The target was a PadR family transcriptional regulator from Archaea.

Target sequence: MSGTRPIKFRILEILLDGKEYWNYEIVSKIQEEYGMNSAYGRDSINFDIIELASGGMLKDVEQKIDEEGIYKKEFLLHKYVITDFGRSRGSDACLRNL

Starting antibody Fv, with the heavy and light chains each numbered sequentially: VH: QVQLQQSGDDLVKPGASVKLSCKASGYDFNNYTIDWIKQRPGQGLEWIGRILVNIRKPYYNEIFKGKATLTVDISSSTAYIQLSSLSSEDSAVYFCARFEYFFSINDYWGQGTSVTVSS VL: DIQMTQSPASLSASVGETVTITCRTSGDVHGELAWYQQKQGKSPQLLVYNANNLADGVPSRFSGSGSVTQYTLKISSLQPEDFGNYYCQHDVGIKPTFGGGTKVEIK

Modelled complex:
């Protein structure tokens, strides 16, 4: 069943490819996988991303104002990439998924 | 060894403010969040809010907005909660707890500070 | 907001008995559920994280289980030091929430 594992584990797994993602791209993918399509769900996922970044597992590499309202009009969008520490935690999350 | 040492108990008058401290040691203060939790006598635990230390950004339970203000002093590895406009409803034990981001848990707790609002 | 209902509010048990405490959530918490023990006059201490993982130093008589919206803490062969209060907590969404607590007393 999709959505039975911690969202933070799945966020780290998504970023294990080493690519850069905007917060709204990560949020959209988790919303689809976990069925969290409400504004509350959107904000909840974004908060998890912020916590992972504050914990040093993701790095904020670019910012822009959400002028078009892709996520929340006039909010600051953030682009993230996984760090070495995040790769270690993401590998641990993959093992726990098995 | 991770330790959270909280300031001593306070007896305060209604309408006053109080500022409680939580000094962290034994870990990299910047890599964790500090949560604050209220417990009234004989009651359960109530989450007040958390402060993401490295960016100094607090997030509050809505019912504590305007009551609680969370801050940190990174150079001294100390977190603070200020409680304003105190009333009898604010008499409680206030805990600080470290929040570990990956597992989303409060893995270490301070000893608690008792605040008593006298009438 | 994801609400939590913890039951029972209190229970009485004898040393050696097995007791079970349940938390139900109003929405899926995806296994992001922890259990804490609080002895009288002390700080809470983590027992279980991610629904079913024991924290370091926690005796194996404690176990957590559950998924989606229903989670259980089981204490097998209750010991004198296990009497106290137990709280579940989810950390899904913007506001982590504690359950109302369960007081475990000596029968």
């Amino acid at each position: 069943m999709s959505g039975t594992r911690p969202i933070k584990f799945r966020i780290l797994e998504i970023l294990l490819d080493g690519k850069e993602y905007w917060n709204y791209e990560i949020v959209s993918k988790i919303q689809e996988e976990y069925g969290m399509n409400s504004a509350y769900g959107r904000d909840s996922i974004n908060f998890d991303i912020i916590e992972l970044a504050s914990g040093g597992m993701l790095k904020d590499v670019e910012q822009k104002i959400d002028e078009e309202g892709i996520y929340k009009k006039e909010f600051l969008l953030h682009k993230y990439v996984i760090t070495d520490f995040g790769r270690s935690r993401g590998s641990d999350a993959c093992l726990r998924n098995l | 060894q991770v330790q959270l040492q909280q300031s001593g108990d306070d007896l305060v008058k209604p309408g006053a403010s109080v500022k409680l401290s939580c000094k962290a040691s034994g870990y990299d203060f910047n890599n964790y969040t500090i949560d604050w939790i209220k417990q009234r006598p004989g009651q359960g635990l109530e989450w007040i809010g958390r402060i993401l230390v490295n960016i100094r950004k607090p997030y509050y339970n809505e019912i504590f907005k305007g009551k609680a203000t969370l801050t940190v002093d990174i150079s001294s590895s100390t977190a603070y909660i200020q409680l304003s406009s105190l009333s009898s409803e604010d008499s409680a034990v206030y805990f600080c707890a470290r929040f570990e981001y990956f597992f989303s848990i409060n893995d270490y707790w301070g000893q608690g500070t008792s605040v008593t609002v006298s009438s | 907001d994801i609400q939590m209902t913890q039951s029972p509010a209190s229970l009485s048990a004898s040393v050696g008995e097995t007791v079970t405490i349940t938390c139900r959530t109003s929405g899926d918490v995806h296994g992001e559920l922890a259990w804490y023990q609080q002895k009288q006059g002390k700080s809470p201490q983590l027992l279980v994280y991610n629904a079913n993982n024991l924290a370091d130093g926690v005796p194996s008589r404690f176990s957590g289980s559950g998924s989606v919206t229903q989670y259980t803490l089981k204490i097998s062969s209750l010991q004198p030091e296990d009497f106290g209060n137990y709280y579940c907590q989810h950390d899904v969404g913007i506001k982590p929430t504690f359950g109302g607590g369960t007081k475990v007393e000596i029968k």

None of these binders was made or assayed, and all structures and binding effects are computed predictions.

The first mutant carried light D91I and was, by the model's reckoning, a weaker binder than the starting design. In CDR-L3, the aspartate had lain close to target E51, another negative charge, whereas isoleucine made no lasting contact with the target. Removing a like charge would ordinarily seem helpful, so the contacts did not explain the loss.

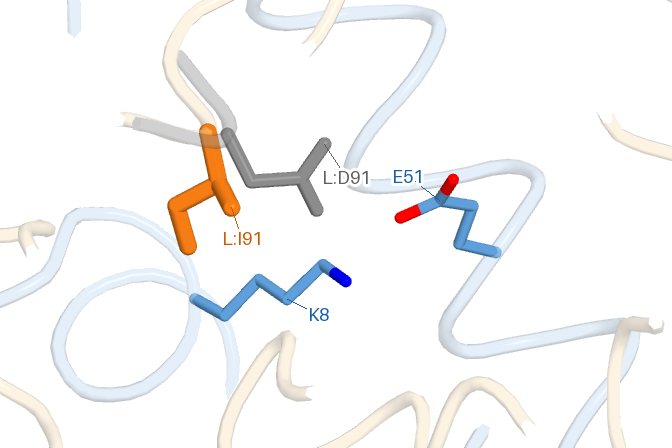
Light D91I is shown near target K8 and E51, with the old side chain in gray, the new one in orange and target residues in blue. These views use one predicted model apiece and draw its polar contacts as dashes; a bond that most other predictions lack is treated as absent in the text.

Versus the starting design, the heavy F103M mutant was predicted to be much the weaker binder. This CDR-H3 phenylalanine had rested against target F9 and R96, and with methionine the antibody could not be placed reliably on the target. A flexible chain may be a poor substitute for a flat ring against aromatic and arginine side chains.

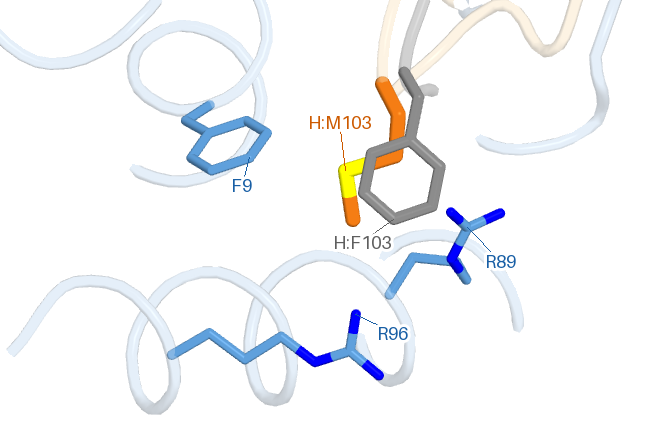
Heavy F103M is shown with target F9, R89 and R96.

In terms of computed binding, heavy N30M was neither a gain nor a loss relative to the starting design. Asparagine and methionine alike only grazed target S54 from CDR-H1. A hydrogen bond appeared elsewhere, between light N53 and target R96, but brought no evident benefit, and the replacement was not kept.

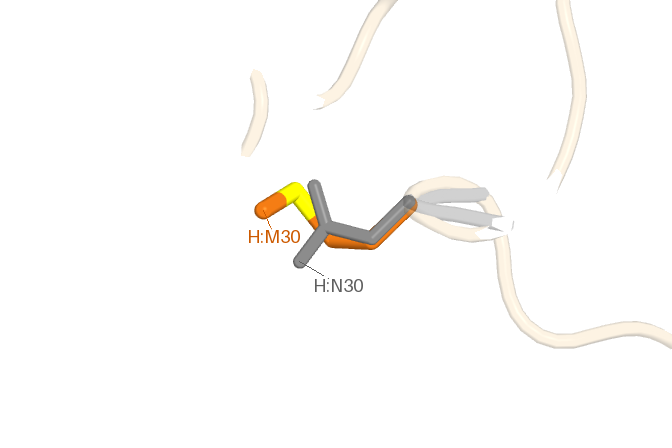
Heavy N30M is shown with no target residue near enough to draw.

Binding was next modelled for heavy I55F, which neither helped nor hurt. In CDR-H2, isoleucine had scarcely reached target S54, while the larger phenylalanine lay against target I50, A53 and S54. Heavy Y101 also gained a hydrogen bond to target S54. The added contact did not translate into better predicted binding, and isoleucine was retained.

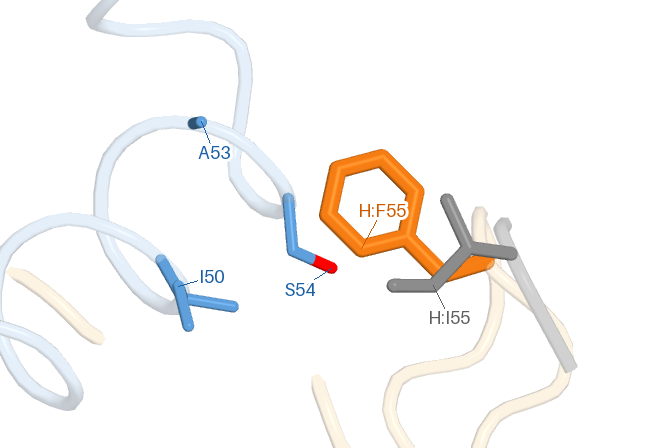
Heavy I55F is shown with target I50, A53 and S54.

The heavy L52S mutant was, by the model's estimate, a far weaker binder than the starting design. The CDR-H2 leucine had packed against target S54, and serine left the complex without a dependable arrangement. A small polar side chain probably could not fill the space that leucine occupied against the target helix.

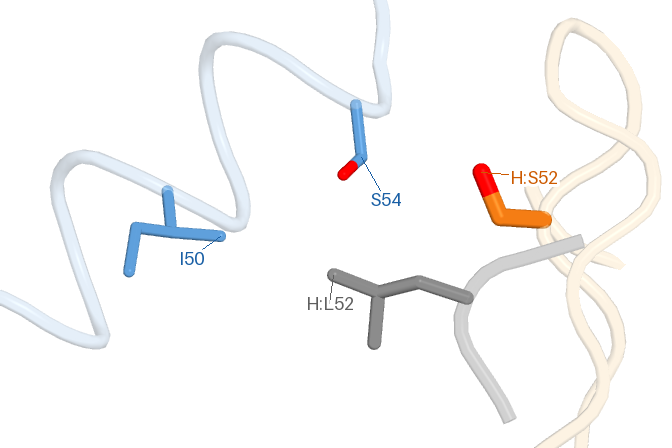
Heavy L52S is shown with target I50 and S54.

Compared with the starting design, the mutant combining heavy F103Y and light D28T was expected to be the weaker binder. The CDR-H3 tyrosine still met target F9 but lost the contact with target R96. In CDR-L1, threonine gave up the aspartate's faint touch on target G3. The added hydroxyl may have shifted the ring unfavorably, although neither replacement was examined alone.

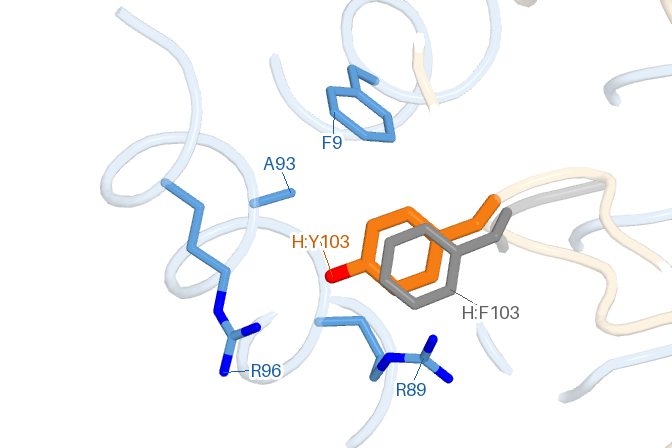
Heavy F103Y is shown with target F9, R89, A93 and R96.

For predicted binding, heavy Y59F was a large step backward from the starting design. The CDR-H2 tyrosine had leaned on target F47, and the phenylalanine mutant had no trustworthy binding pose. Only the hydroxyl was removed, which suggested that it mattered, but the packing contact alone did not show why.

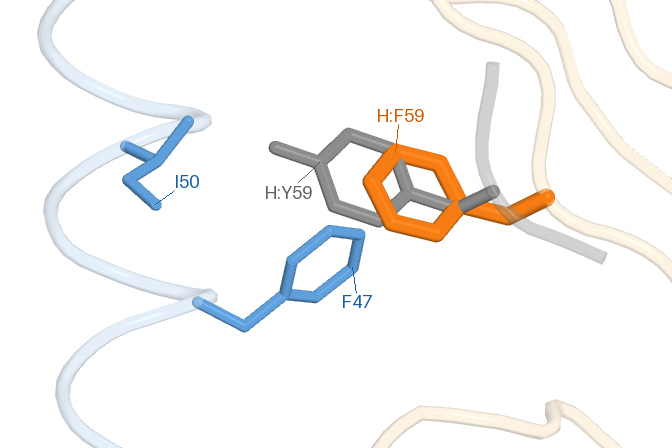
Heavy Y59F is shown with target F47 and I50.

Binding was computed for heavy Y101F, which hurt it severely. This CDR-H3 tyrosine had covered target E51, S54 and G55 and made a backbone hydrogen bond with target K8. With phenylalanine, no convincing complex emerged. A ring with a polar tip may suit this partly polar patch better than a purely hydrophobic side chain.

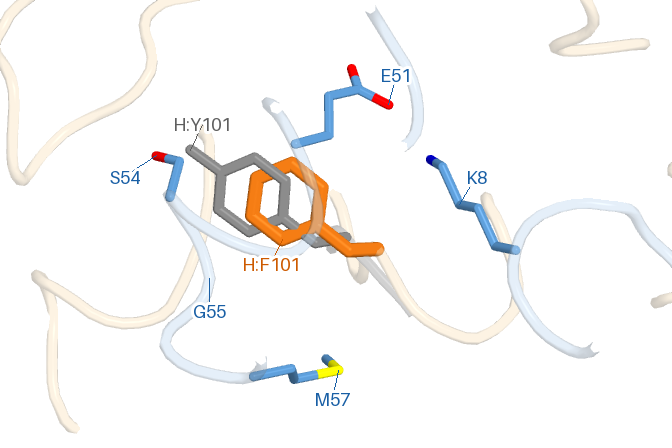
Heavy Y101F is shown with target K8, E51, S54, G55 and M57.

By the model's reckoning, the heavy N54S mutant bound more weakly than the starting design. The CDR-H2 asparagine had both hydrogen bonded to target S54 and packed against it. Serine made a hydrogen bond to that residue's backbone but lost the packing, so the longer amide probably gave the fuller fit.

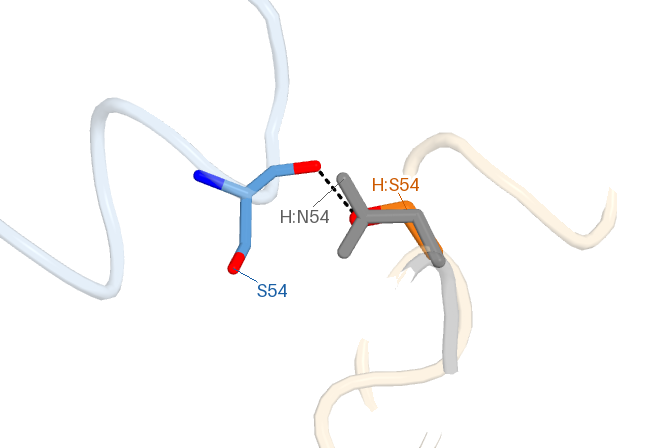
Heavy N54S is shown with target S54.

Versus the starting design, the heavy N30D mutant was predicted to be the weaker binder. The CDR-H1 asparagine had only brushed target S54, and aspartate held no steady contact. Since methionine had been tolerated here, the new negative charge was a plausible cause, though no repelling partner on the target was evident.

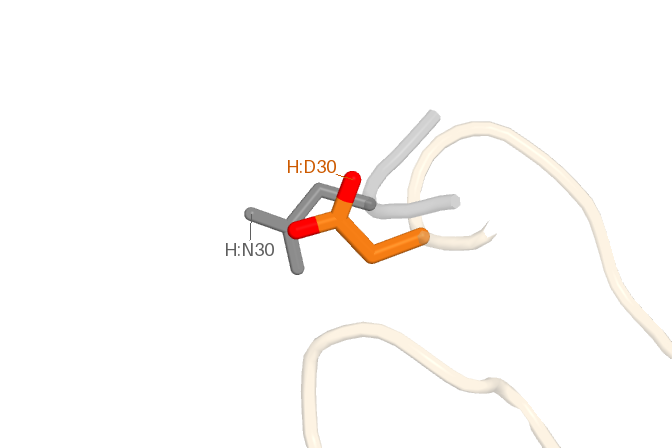
Heavy N30D is shown with no target residue within drawing distance.

In terms of modelled binding, heavy R50T was a major setback relative to the starting design. The CDR-H2 arginine had formed a salt bridge with target E51, and with threonine the antibody's placement became uncertain. A short, neutral side chain cannot supply that charge pair, which likely helped anchor the complex.

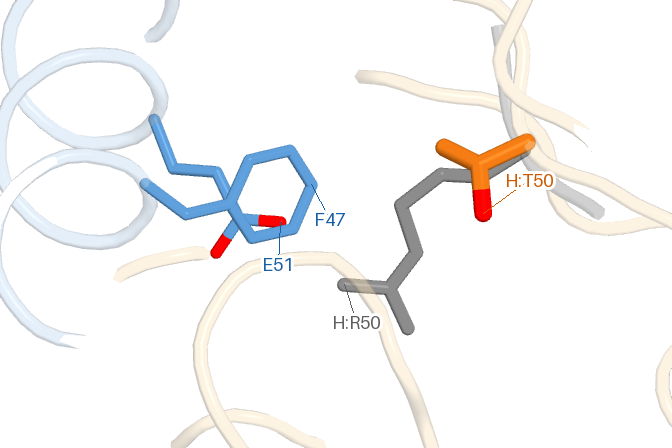
Heavy R50T, laid onto the earlier design's pose, is shown with target F47 and E51.

Binding was evaluated for heavy F99M, which was predicted to help. Both side chains made only glancing contact with target K8 and E51 from CDR-H3, and the differences lay elsewhere. Light I94 gained a backbone hydrogen bond with target Y40, and light D91 no longer sat close to the like charge of target E51. Packing was lost between heavy L52 and target S54, and between heavy F103 and target R96. The more flexible methionine may have acted indirectly by letting the interface resettle. This mutant became the best design so far.

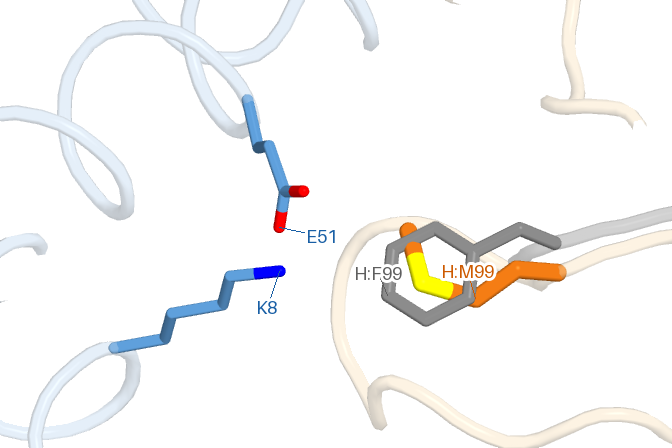
Heavy F99M is shown with target K8 and E51.

Adding heavy F102L gave, by the model's estimate, a stronger binder than the best design so far. The CDR-H3 phenylalanine had occupied a largely hydrophobic site formed by target F9, L12, M57, R89 and A93. Leucine exchanged target A93 for K8 and kept the rest, while light E32 ceased to lie near the like charge of target D48. The smaller, branched side chain may have fitted the site more comfortably. It was carried forward with heavy F99M.

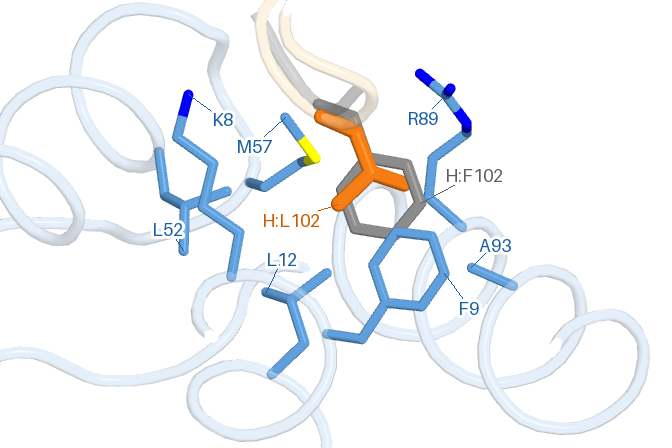
Heavy F102L is shown with target residues K8, F9, L12, L52, M57, R89 and A93.

Against the best design so far, the light D28H mutant was expected to be an equally good binder. Neither aspartate nor histidine at this CDR-L1 position engaged the target steadily, consistent with the lack of effect from removing the charge. The replacement was not kept.

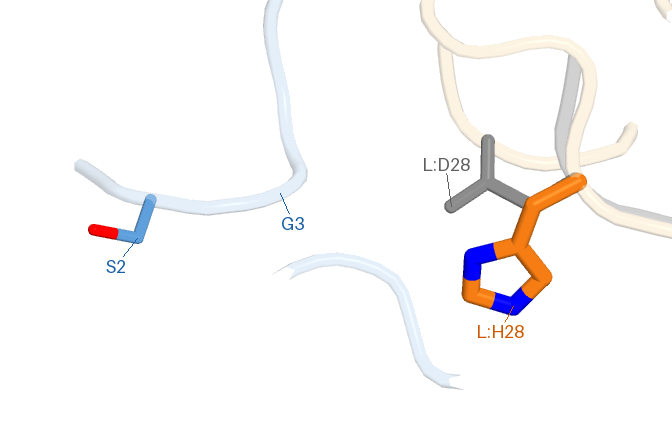
Light D28H is shown with target S2 and G3.

For computed binding, heavy Y101L was a step backward from the best design so far. Leucine preserved the backbone hydrogen bond with target K8 and the packing against target E51, but no longer covered target S54 and G55. Taken with the phenylalanine mutant, this suggested that tyrosine's reach and polar tip suited the site. The contacts did not explain why leucine cost less, and the two replacements were made in different designs.

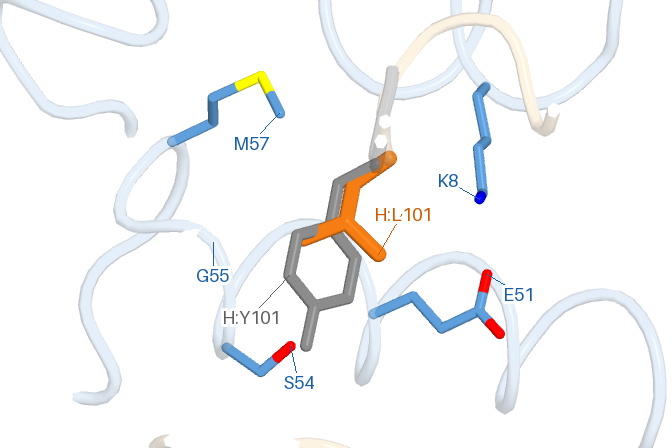
Heavy Y101L is shown with target K8, E51, S54, G55 and M57.

Binding was modelled for heavy L52V, which hurt it greatly. In the best design so far, this leucine lay against target E51, whereas valine only skimmed target F47 and S54. Heavy N54 also lost its hydrogen bond to the backbone of target S54, and heavy L102 its contact with target L12. As both serine and valine fared badly, leucine's length and shape probably mattered beyond hydrophobicity alone.

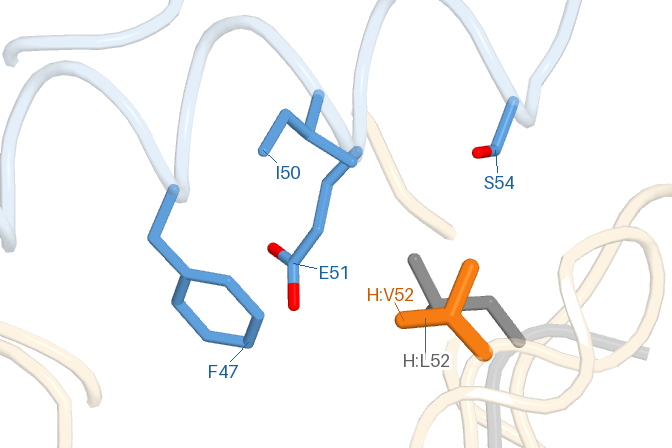
Heavy L52V is shown with target F47, I50, E51 and S54.

The mutant pairing heavy T33G with heavy E100D was, by the model's reckoning, a stronger binder than the best design so far. Neither threonine nor glycine in CDR-H1 made a lasting target contact, and the shorter aspartate in CDR-H3 kept the salt bridge with target R89. Light G93 gained a backbone hydrogen bond with target S44, although light E32 again approached the like charge of target D48. The smaller residues may have let the loops adjust, but their contributions could not be separated. Both were kept.

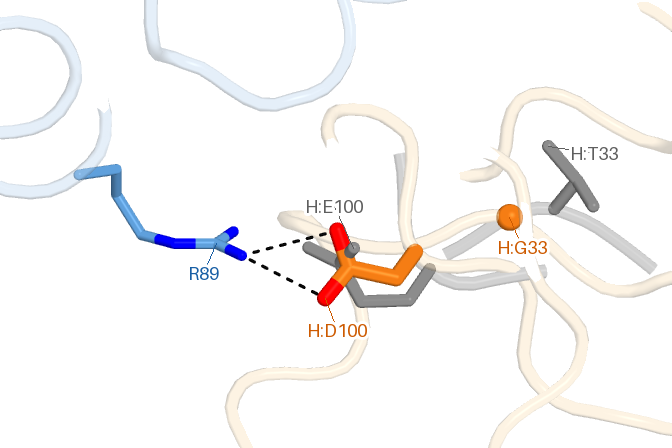
Heavy E100D and heavy T33G are shown with target R89.

The best design overall carried heavy T33G, F99M, E100D and F102L. It was predicted to bind far better than the starting design, and its interface was modelled with confidence.

Final sequence: VH: QVQLQQSGDDLVKPGASVKLSCKASGYDFNNYGIDWIKQRPGQGLEWIGRILVNIRKPYYNEIFKGKATLTVDISSSTAYIQLSSLSSEDSAVYFCARMDYLFSINDYWGQGTSVTVSS VL: DIQMTQSPASLSASVGETVTITCRTSGDVHGELAWYQQKQGKSPQLLVYNANNLADGVPSRFSGSGSVTQYTLKISSLQPEDFGNYYCQHDVGIKPTFGGGTKVEIK

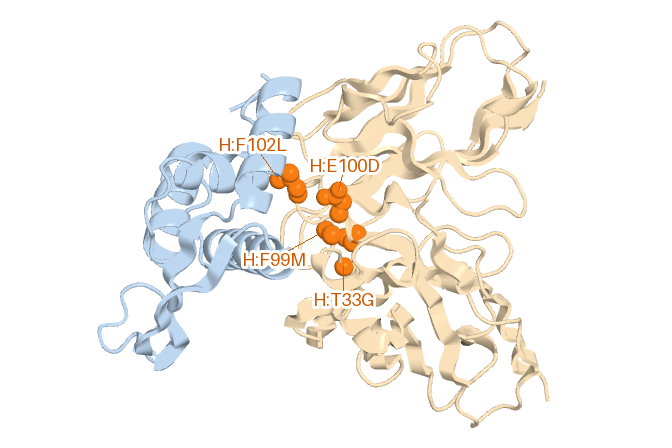
The whole final complex is shown with the target in pale blue, the binder in pale orange and the side chains that differ from the start as orange spheres.

Overall, the predictions favored an interface carried by CDR-H3 and CDR-H2. In CDR-H3, this meant leucine at heavy 102 for the hydrophobic site around target F9, L12 and M57, phenylalanine at heavy 103 against target F9, and tyrosine at heavy 101 across target E51, S54 and G55. An acidic residue at heavy 100 paired with target R89, and heavy S104 hydrogen bonded to target K8. Methionine was preferred to phenylalanine at heavy 99, while heavy G33 and D100 were supported only as a pair.

In CDR-H2, the predictions favored arginine at heavy 50 for target E51, leucine at heavy 52 and asparagine at heavy 54 near target S54, and tyrosine at heavy 59 against target F47. Light H30, E32, N50 and G93 added contacts around target P6, I7, Y34, M36 and S44, but were never varied.

The changes to avoid, on these predictions, were shortening heavy R50, L52 or N54, removing the hydroxyl of heavy Y59 or Y101, and giving up the ring of heavy F103. Aspartate at heavy 30 and isoleucine at light 91 were also disfavored. Neither adding contacts nor removing a like charge was by itself enough to improve predicted binding.